The target is a helicase C-terminal domain-containing protein from an unclassified Sphingobacterium; the sequence shown may be a single domain of it.

Target sequence: MNLETTAKKGQIEESVLYVDKNDKKTLRRYLLDNRIAQQVIVFTRTVHAVERIATDLDRNGISCSALYGDIAQQKREEIITKFRQKEVRVLIATDLLARGVDFPDLEAIINYEIPDSAELYTHRIGRTGRSEAEGKAFTFCDAEDNEKWIKLQLSLKRQIKIDDQHPYLLSWEKMRSSSQNNQRKGGSKSRKRR

Starting nanobody (VHH): QVQLVETGGGLVQAGGSLRLSCAASGSVSSIFMMGWFRQAPGKEREFVATIIWSGGSTYYADSVKGRFTISRDNGKNMVYLQMHSLKPEDTAIYYCAALEVPGSFSVKLIDYWGQGTQVTVSS

The predicted pose of the binder on its target:
Amino acid sequence: MNLETTAKKGQIEESVLYVDKNDKKTLRRYLLDNRIAQQVIVFTRTVHAVERIATDLDRNGISCSALYGDIAQQKREEIITKFRQKEVRVLIATDLLARGVDFPDLEAIINYEIPDSAELYTHRIGRTGRSEAEGKAFTFCDAEDNEKWIKLQLSLKRQIKIDDQHPYLLSWEKMRSSSQNNQRKGGSKSRKRR
Amino acid sequence: QVQLVETGGGLVQAGGSLRLSCAASGSVSSIFMMGWFRQAPGKEREFVATIIWSGGSTYYADSVKGRFTISRDNGKNMVYLQMHSLKPEDTAIYYCAALEVPGSFSVKLIDYWGQGTQVTVSS
């Protein structure tokens, strides 16, 4: 393999950021202020989360728009066009973007929660890294999702670099403590997968 | 597809009160946020207040906090701007605005505008 760095198209710097669930909002702002200068796509699980993130960004003067499955096709195309034209800094999405939707200059993506599958993870991070500049993929992992993250990395057959240089780093001790609490003393309550 | 009609503008003395109303019609089920902007002569259109349609969270420009209150009547698809302690600086055309999807409540991204209603505050 040529170690020459000239073949940069499609290169993505991936990282996982361990963070308490309640600090995710502040970590998102930190990244937008300090690590991401240009456009970013924030992926999140629910429309409710989209609304909360959009409201927070708007309150802080960060231009944003949303994309999710219930949006009519004409409106969806309008949103994508405005983002491609750089009229909006942050696009917040719950769905896979359609095949062929391409953002050549996209600097970064943020997975606000752990994706449900390695396939979804791969599709999401593939939205960046399409130009000469290196793309960035940030994934937030809280204590409740740590086992899901481990399983996802096993499915990817690789380990994603830990970013331990952010101010909201969740310690390994706190991760283990939360995991033990999540095992539920008494263990009788059964819950179906969401 | 959404039409916005403002009412309630007029002439009032400083210290007085007015209530603006905005009636939304058409495809109103698609609205995420509604609110108000204003434009004084020779100035750019500026944000005044907004309300998120579901949940009812409200936000205000610093210049109107404590004096203006935005509210809604979902049964009638109405948004209101109650203005108290009016100042000559509040003189402007007030525009109702609506945004269809979560995002920035900003002039560039607003999906629907009303025609505007004049508010004039005399000293």

Both chains are numbered sequentially, without an antibody numbering scheme. All structures and outcomes here are model predictions, unverified by measurement.

The site comprises a target helix bearing Glu51, Thr55, Asp58 and Arg59, a strand from Cys64 to Ala66 with the following loop, and another helix bearing Lys75, Ile79 and Lys82. The nanobody meets the first helix with Phe32 in CDR1 and Ile52 and Tyr59 in CDR2. In CDR3, Pro102 and Ser104 form backbone hydrogen bonds with the target strand. Each mutant carries swaps in the nanobody and is compared with the parent, the best design so far.

## Mutant 1

The model predicts severely impaired binding for p.Tyr59Gly/p.Phe105Lys. No reliable pose emerges. In the parent, Tyr59 rests against target Thr55 and Arg59, and the backbone of Phe105 hydrogen-bonds to target Asp58. Glycine removes the former packing surface, while lysine replaces a ring with a flexible charge; either could be responsible.

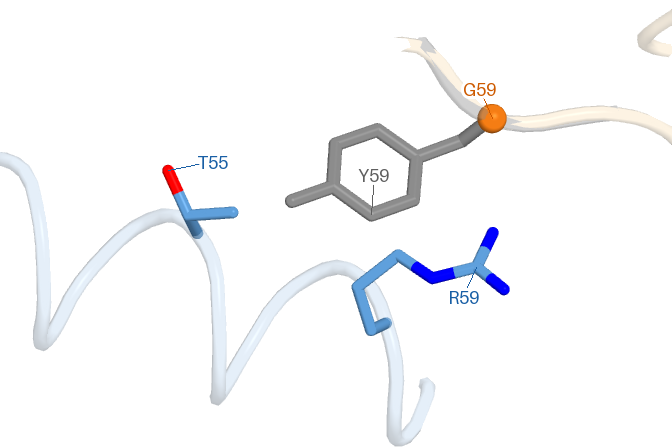
p.Tyr59Gly, overlaid on the parent pose near target Thr55 and Arg59, with the old side chain gray, the new one orange and target residues blue. The close-ups each come from a single predicted structure, whose polar contacts are dashed; the text follows the consensus of the predictions, so the two can differ.

## Mutant 2

With p.Asp111Glu, predicted binding improves over the parent. Asp111 forms a salt bridge with target Lys75 but lies near the like-charged Glu78. Glutamate keeps the bridge and also packs against Lys75, its extra methylene apparently easing the approach while avoiding the repulsion. Nanobody Tyr112 gains a hydrogen bond to Lys75, and packing on target Ala66 passes from Pro102 to Val101. This mutant becomes the parent.

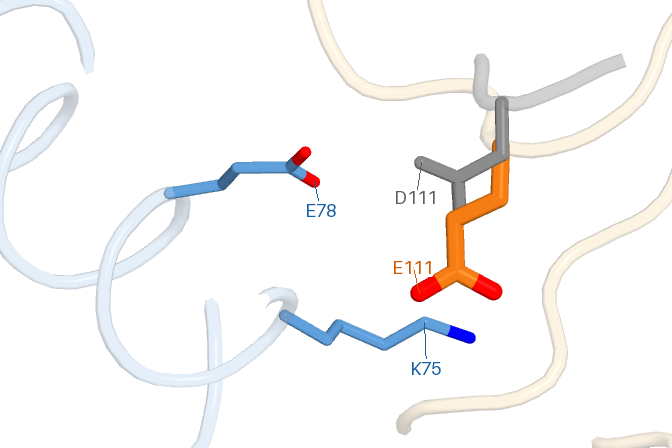
p.Asp111Glu with target Lys75 and Glu78.

## Mutant 3

The modelled grip of p.Gly103Leu/p.Leu109Asn loosens sharply. Gly103 only grazes target Ala54, Cys64 and Ser65, while Leu109 packs against target Val88. The mutant cannot be placed with confidence. Leucine may crowd the backbone pairing on either side of position 103, and polar asparagine is a poor partner for valine, but the effects are not separable.

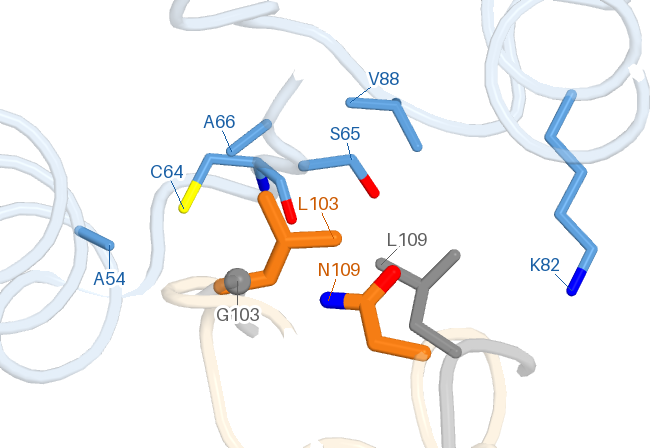
p.Gly103Leu/p.Leu109Asn, overlaid on the parent pose near target Ala54, Cys64, Ser65 and Val88.

## Mutant 4

For p.Phe32Asn, computed binding is greatly impaired. The Phe32 ring lies against target Glu51, whose side chain offers aliphatic carbons as well as a charge. The smaller, polar asparagine yields no dependable pose, suggesting that broad nonpolar packing matters here.

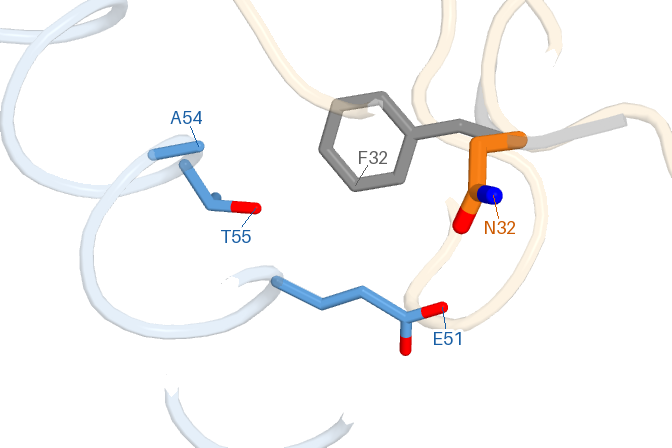
p.Phe32Asn with target Glu51, Ala54 and Thr55.

## Mutant 5

Predicted binding of p.Phe32Thr deteriorates markedly relative to the parent, and its placement is uncertain. Threonine offers a methyl group, but its short, branched side chain probably cannot cover target Glu51 as the ring does.

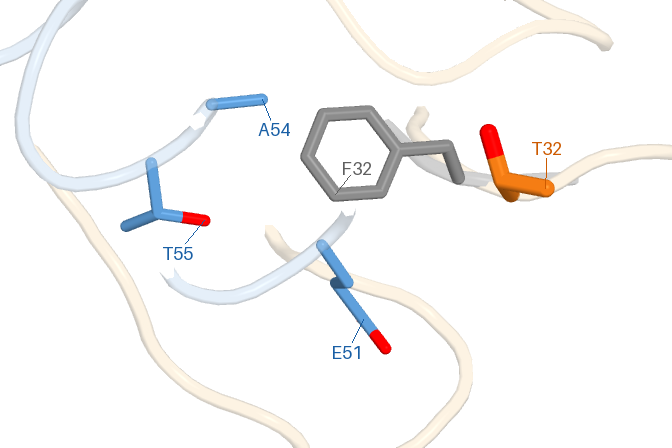
p.Phe32Thr with target Glu51, Ala54 and Thr55.

## Mutant 6

The hold of p.Tyr59His/p.Ser104Gln on the target is expected to weaken greatly. In the parent, Tyr59 packs on target Arg59, and Ser104 bonds to the backbone of target Cys64 through both its main chain and its hydroxyl. The mutant has no credible pose. Histidine offers a smaller ring and glutamine may be too long for the serine's bond, though neither swap is isolated.

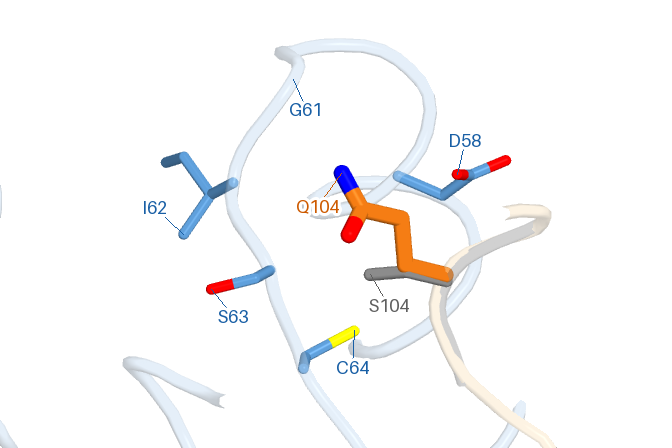
p.Ser104Gln with target Asp58, Ser63 and Cys64.

## Mutant 7

The model indicates strongly impaired binding for p.Tyr59Glu/p.Val101Ser. Glutamate could in principle pair with target Arg59, yet no reliable complex forms. The tyrosine ring is gone, and serine puts a hydroxyl where Val101 meets target Ala66 and Ile71. Either loss of packing could outweigh any charge attraction.

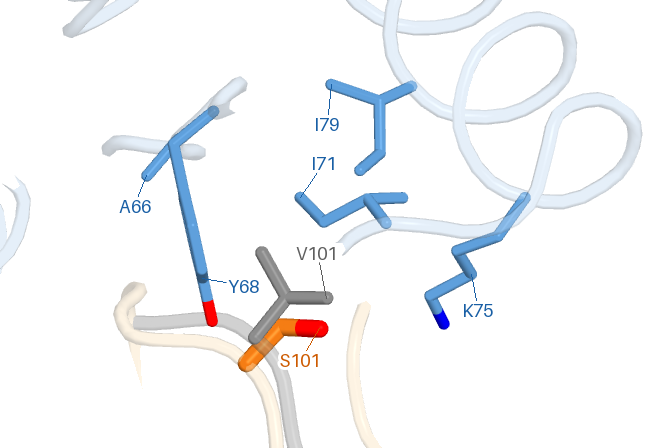
p.Val101Ser with target Ala66, Tyr68, Ile71 and Ile79.

## Mutant 8

With p.Gly103Leu/p.Ser104Asp/p.Leu109Asn, computed binding falls far below the parent's. As in mutant 3, which shares two swaps, the pose is unresolved. Aspartate cannot ordinarily donate a hydrogen bond to the target Cys64 backbone as serine can, but the other swaps already suffice for this outcome.

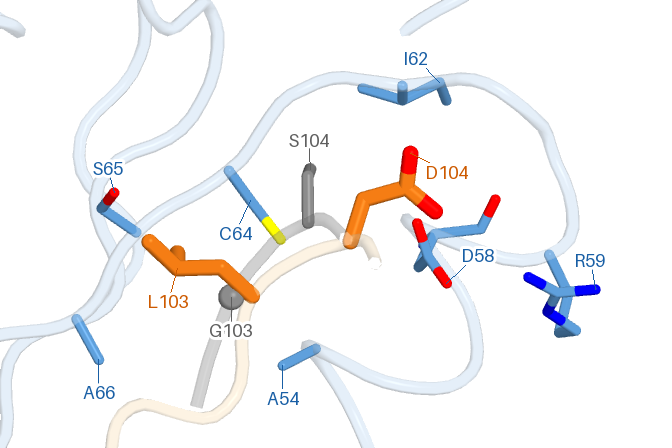
p.Ser104Asp and p.Gly103Leu, overlaid on the parent pose near target Ala54, Asp58, Cys64 and Ser65.

## Mutant 9

The predicted grip of p.Tyr59Val loosens. Whereas tyrosine packs against target Arg59, valine makes no lasting target contact, presumably for lack of reach. Nanobody Ser57 picks up a hydrogen bond to Arg59, but Tyr112 loses its bond to target Lys75. The complex can therefore still be modelled without this ring, at a cost.

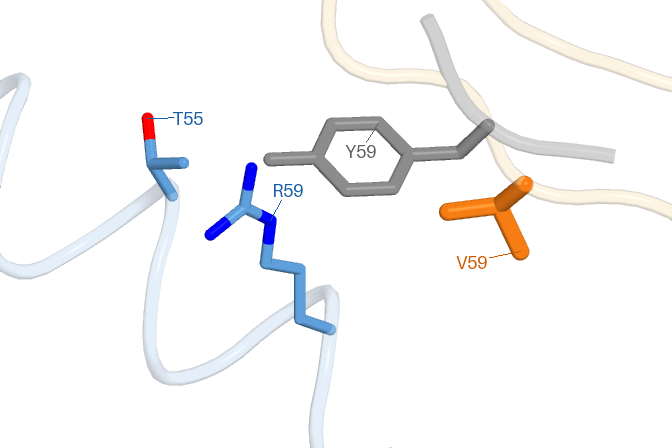
p.Tyr59Val with target Thr55 and Arg59.

## Mutant 10

Modelling of p.Tyr59Trp/p.Phe105Tyr gives heavily impaired binding. Both positions stay aromatic, yet the pose is unreliable. Tryptophan may fit poorly against target Arg59, or the added hydroxyl may disturb the loop whose backbone bonds to target Asp58. The contacts do not settle the cause.

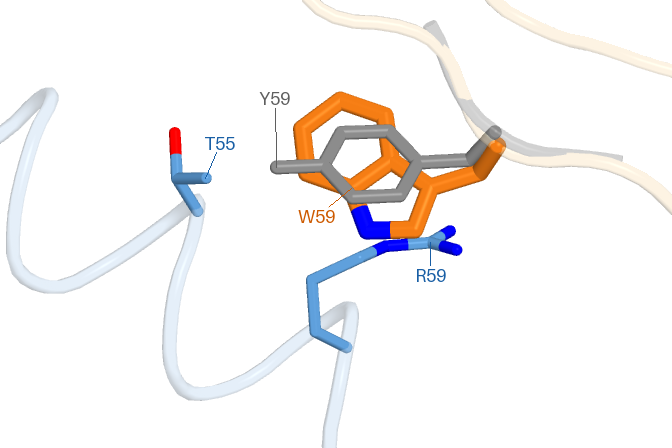
p.Tyr59Trp, overlaid on the parent pose near target Thr55 and Arg59.

## Mutant 11

Expected binding of p.Phe32Pro/p.Gly103Arg deteriorates steeply from the parent's, with no trustworthy placement. Proline removes the aromatic surface on target Glu51, a loss already costly in single swaps. Arginine adds bulk and charge beside the target strand, although its own contribution is unknown.

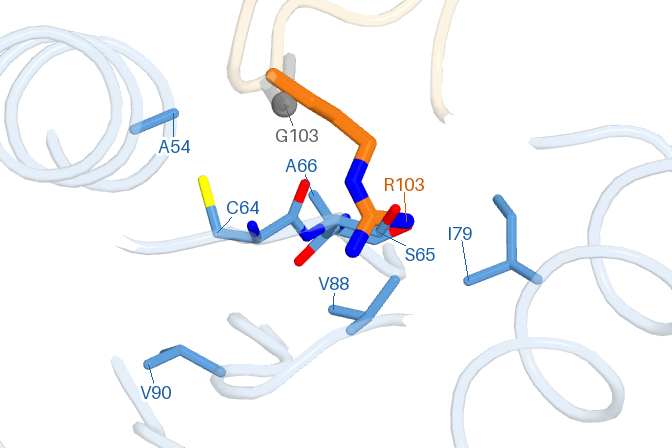
p.Gly103Arg, overlaid on the parent pose near target Ala54, Cys64, Ser65 and Ala66.

## Mutant 12

The computed hold of p.Phe32Gly slackens drastically. Glycine leaves no side chain to cover target Glu51, and the model finds no convincing pose. Together with asparagine and threonine, this points to the phenylalanine ring as an anchor, though it may also support the shape of CDR1.

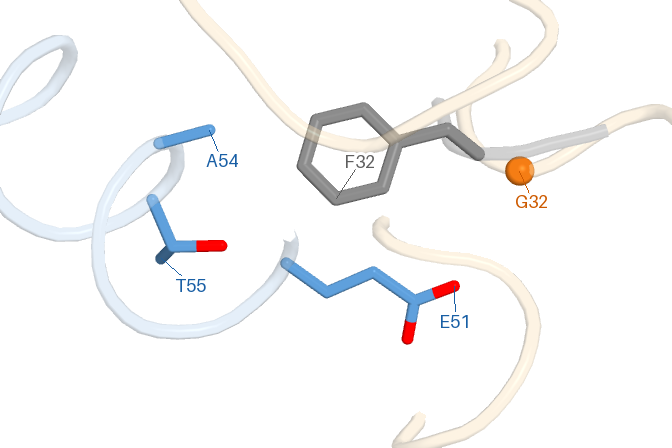
p.Phe32Gly, overlaid on the parent pose near target Glu51, Ala54 and Thr55.

## Mutant 13

For p.Met33Pro/p.Tyr59Gly, the prediction is much weaker binding, and the complex is ill defined. Met33 only brushes target Asp58, but proline could distort the backbone next to Phe32. Glycine simultaneously removes the packing on target Arg59, so the cause remains ambiguous.

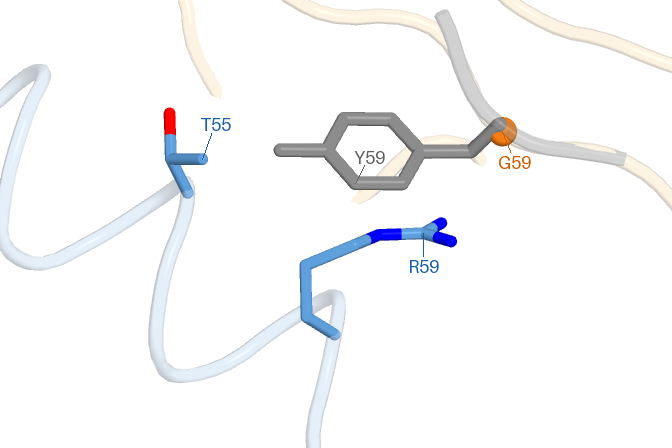
p.Tyr59Gly, overlaid on the parent pose near target Thr55 and Arg59.

## Mutant 14

With p.Thr50Ser/p.Ser104Pro, modelled binding declines greatly from the parent's, leaving no secure pose. Nanobody Thr50 has no persistent target contact. Proline lacks both the amide hydrogen and the hydroxyl available to Ser104 for bonding with target Cys64, making it the likelier, though unproven, cause.

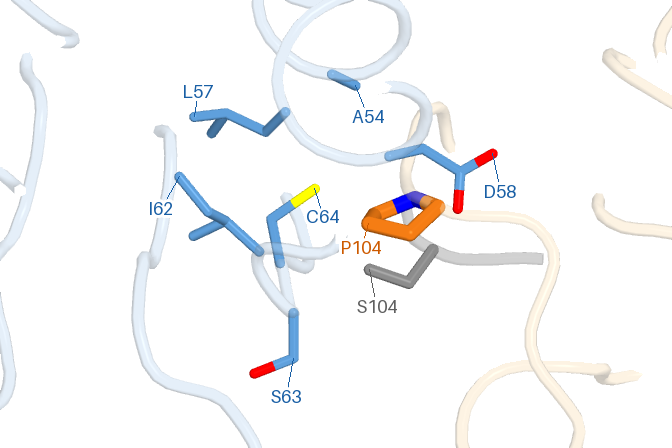
p.Ser104Pro, overlaid on the parent pose near target Asp58, Ser63 and Cys64.

## Mutant 15

The grip of p.Ile52Tyr/p.Val101Ile is predicted to tighten. Ile52 packs only on target Thr55; tyrosine keeps that contact, extends to Arg59 and hydrogen-bonds to Asp58. Val101 touches target Ala66 and Ile71, whereas isoleucine meets Ile71, Lys75 and Ile79. Nanobody Glu111 loses its packing on Lys75 but retains the salt bridge. Both larger side chains plausibly fill available space, and neither can be credited alone. This mutant becomes the parent.

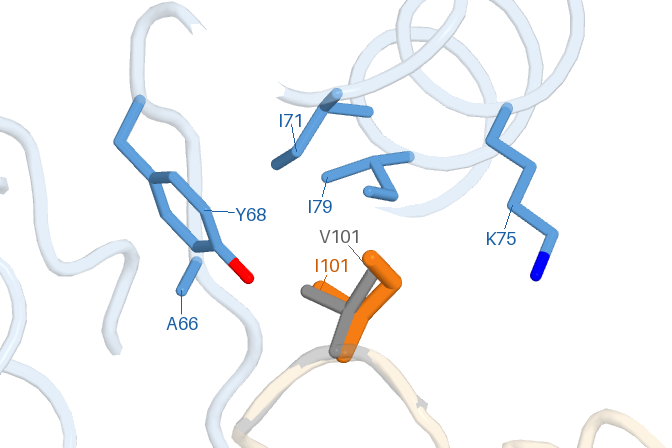
p.Val101Ile with target Ala66, Ile71, Lys75 and Ile79.

## Mutant 16

The model predicts greatly improved binding for p.Ser54His/p.Gly55Asp/p.Lys108Pro. Ser54 makes no stable target contact, but histidine packs on target Glu51 and Arg52 and hydrogen-bonds to Thr55, as suits a polar ring on this polar helix face. Nanobody position 55 stays free of steady contact. The backbone hydrogen bond from Lys108 to target Lys82 is lost, with proline only skimming that residue, while Ile101 gains packing on target Ala66 and Tyr68. Histidine is the most visible contributor, but proline might also stiffen CDR3, and no swap is isolated. All three are retained.

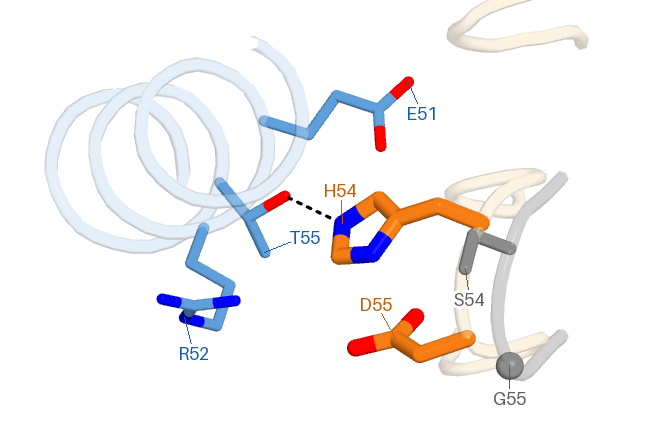
p.Ser54His/p.Gly55Asp with target Glu51, Arg52 and Thr55.

## Final design

Mutant 16 is the best design overall, with a confidently modelled interface and much better predicted binding than the starting nanobody. It carries p.Ile52Tyr/p.Ser54His/p.Gly55Asp/p.Val101Ile/p.Lys108Pro/p.Asp111Glu.

Final sequence: QVQLVETGGGLVQAGGSLRLSCAASGSVSSIFMMGWFRQAPGKEREFVATIYWHDGSTYYADSVKGRFTISRDNGKNMVYLQMHSLKPEDTAIYYCAALEIPGSFSVPLIEYWGQGTQVTVSS

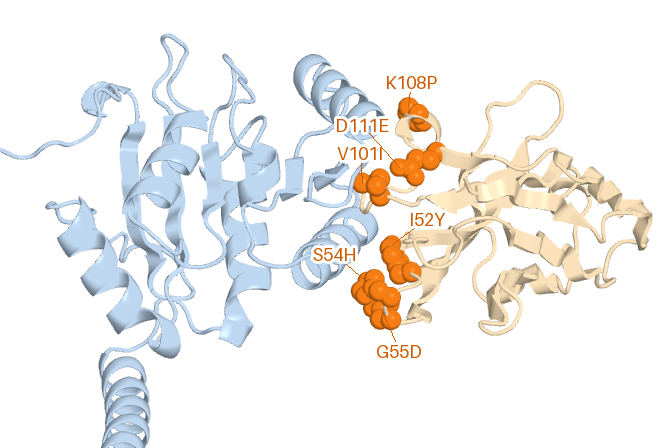
The whole final complex, with the target pale blue, the nanobody pale orange and side chains that differ from the start as orange spheres.

## What the predictions favor

Along the target helix from Glu51 to Arg59, the predictions favor rings on the nanobody: Phe32 against Glu51 and Ala54, Tyr59 against Arg59, and Tyr52 and His54 combining packing with hydrogen bonds to Asp58 and Thr55, respectively.

In CDR3, they favor keeping Pro102 and Ser104 paired with the backbone of target Ala66 and Cys64, with glycine between them and the Phe105 backbone bonded to target Asp58. Aliphatic side chains suit position 101, near target Tyr68 and Ile71, and position 109, on target Val88. At position 111, glutamate is preferred to aspartate for reaching target Lys75.

The clearest changes to avoid are small or polar replacements of Phe32 and shortening Tyr59 to valine. Bulk at 103, replacement of Ser104 or Phe105, and polar residues at 101 or 109 also appear unfavorable, although that evidence comes only from combined swaps.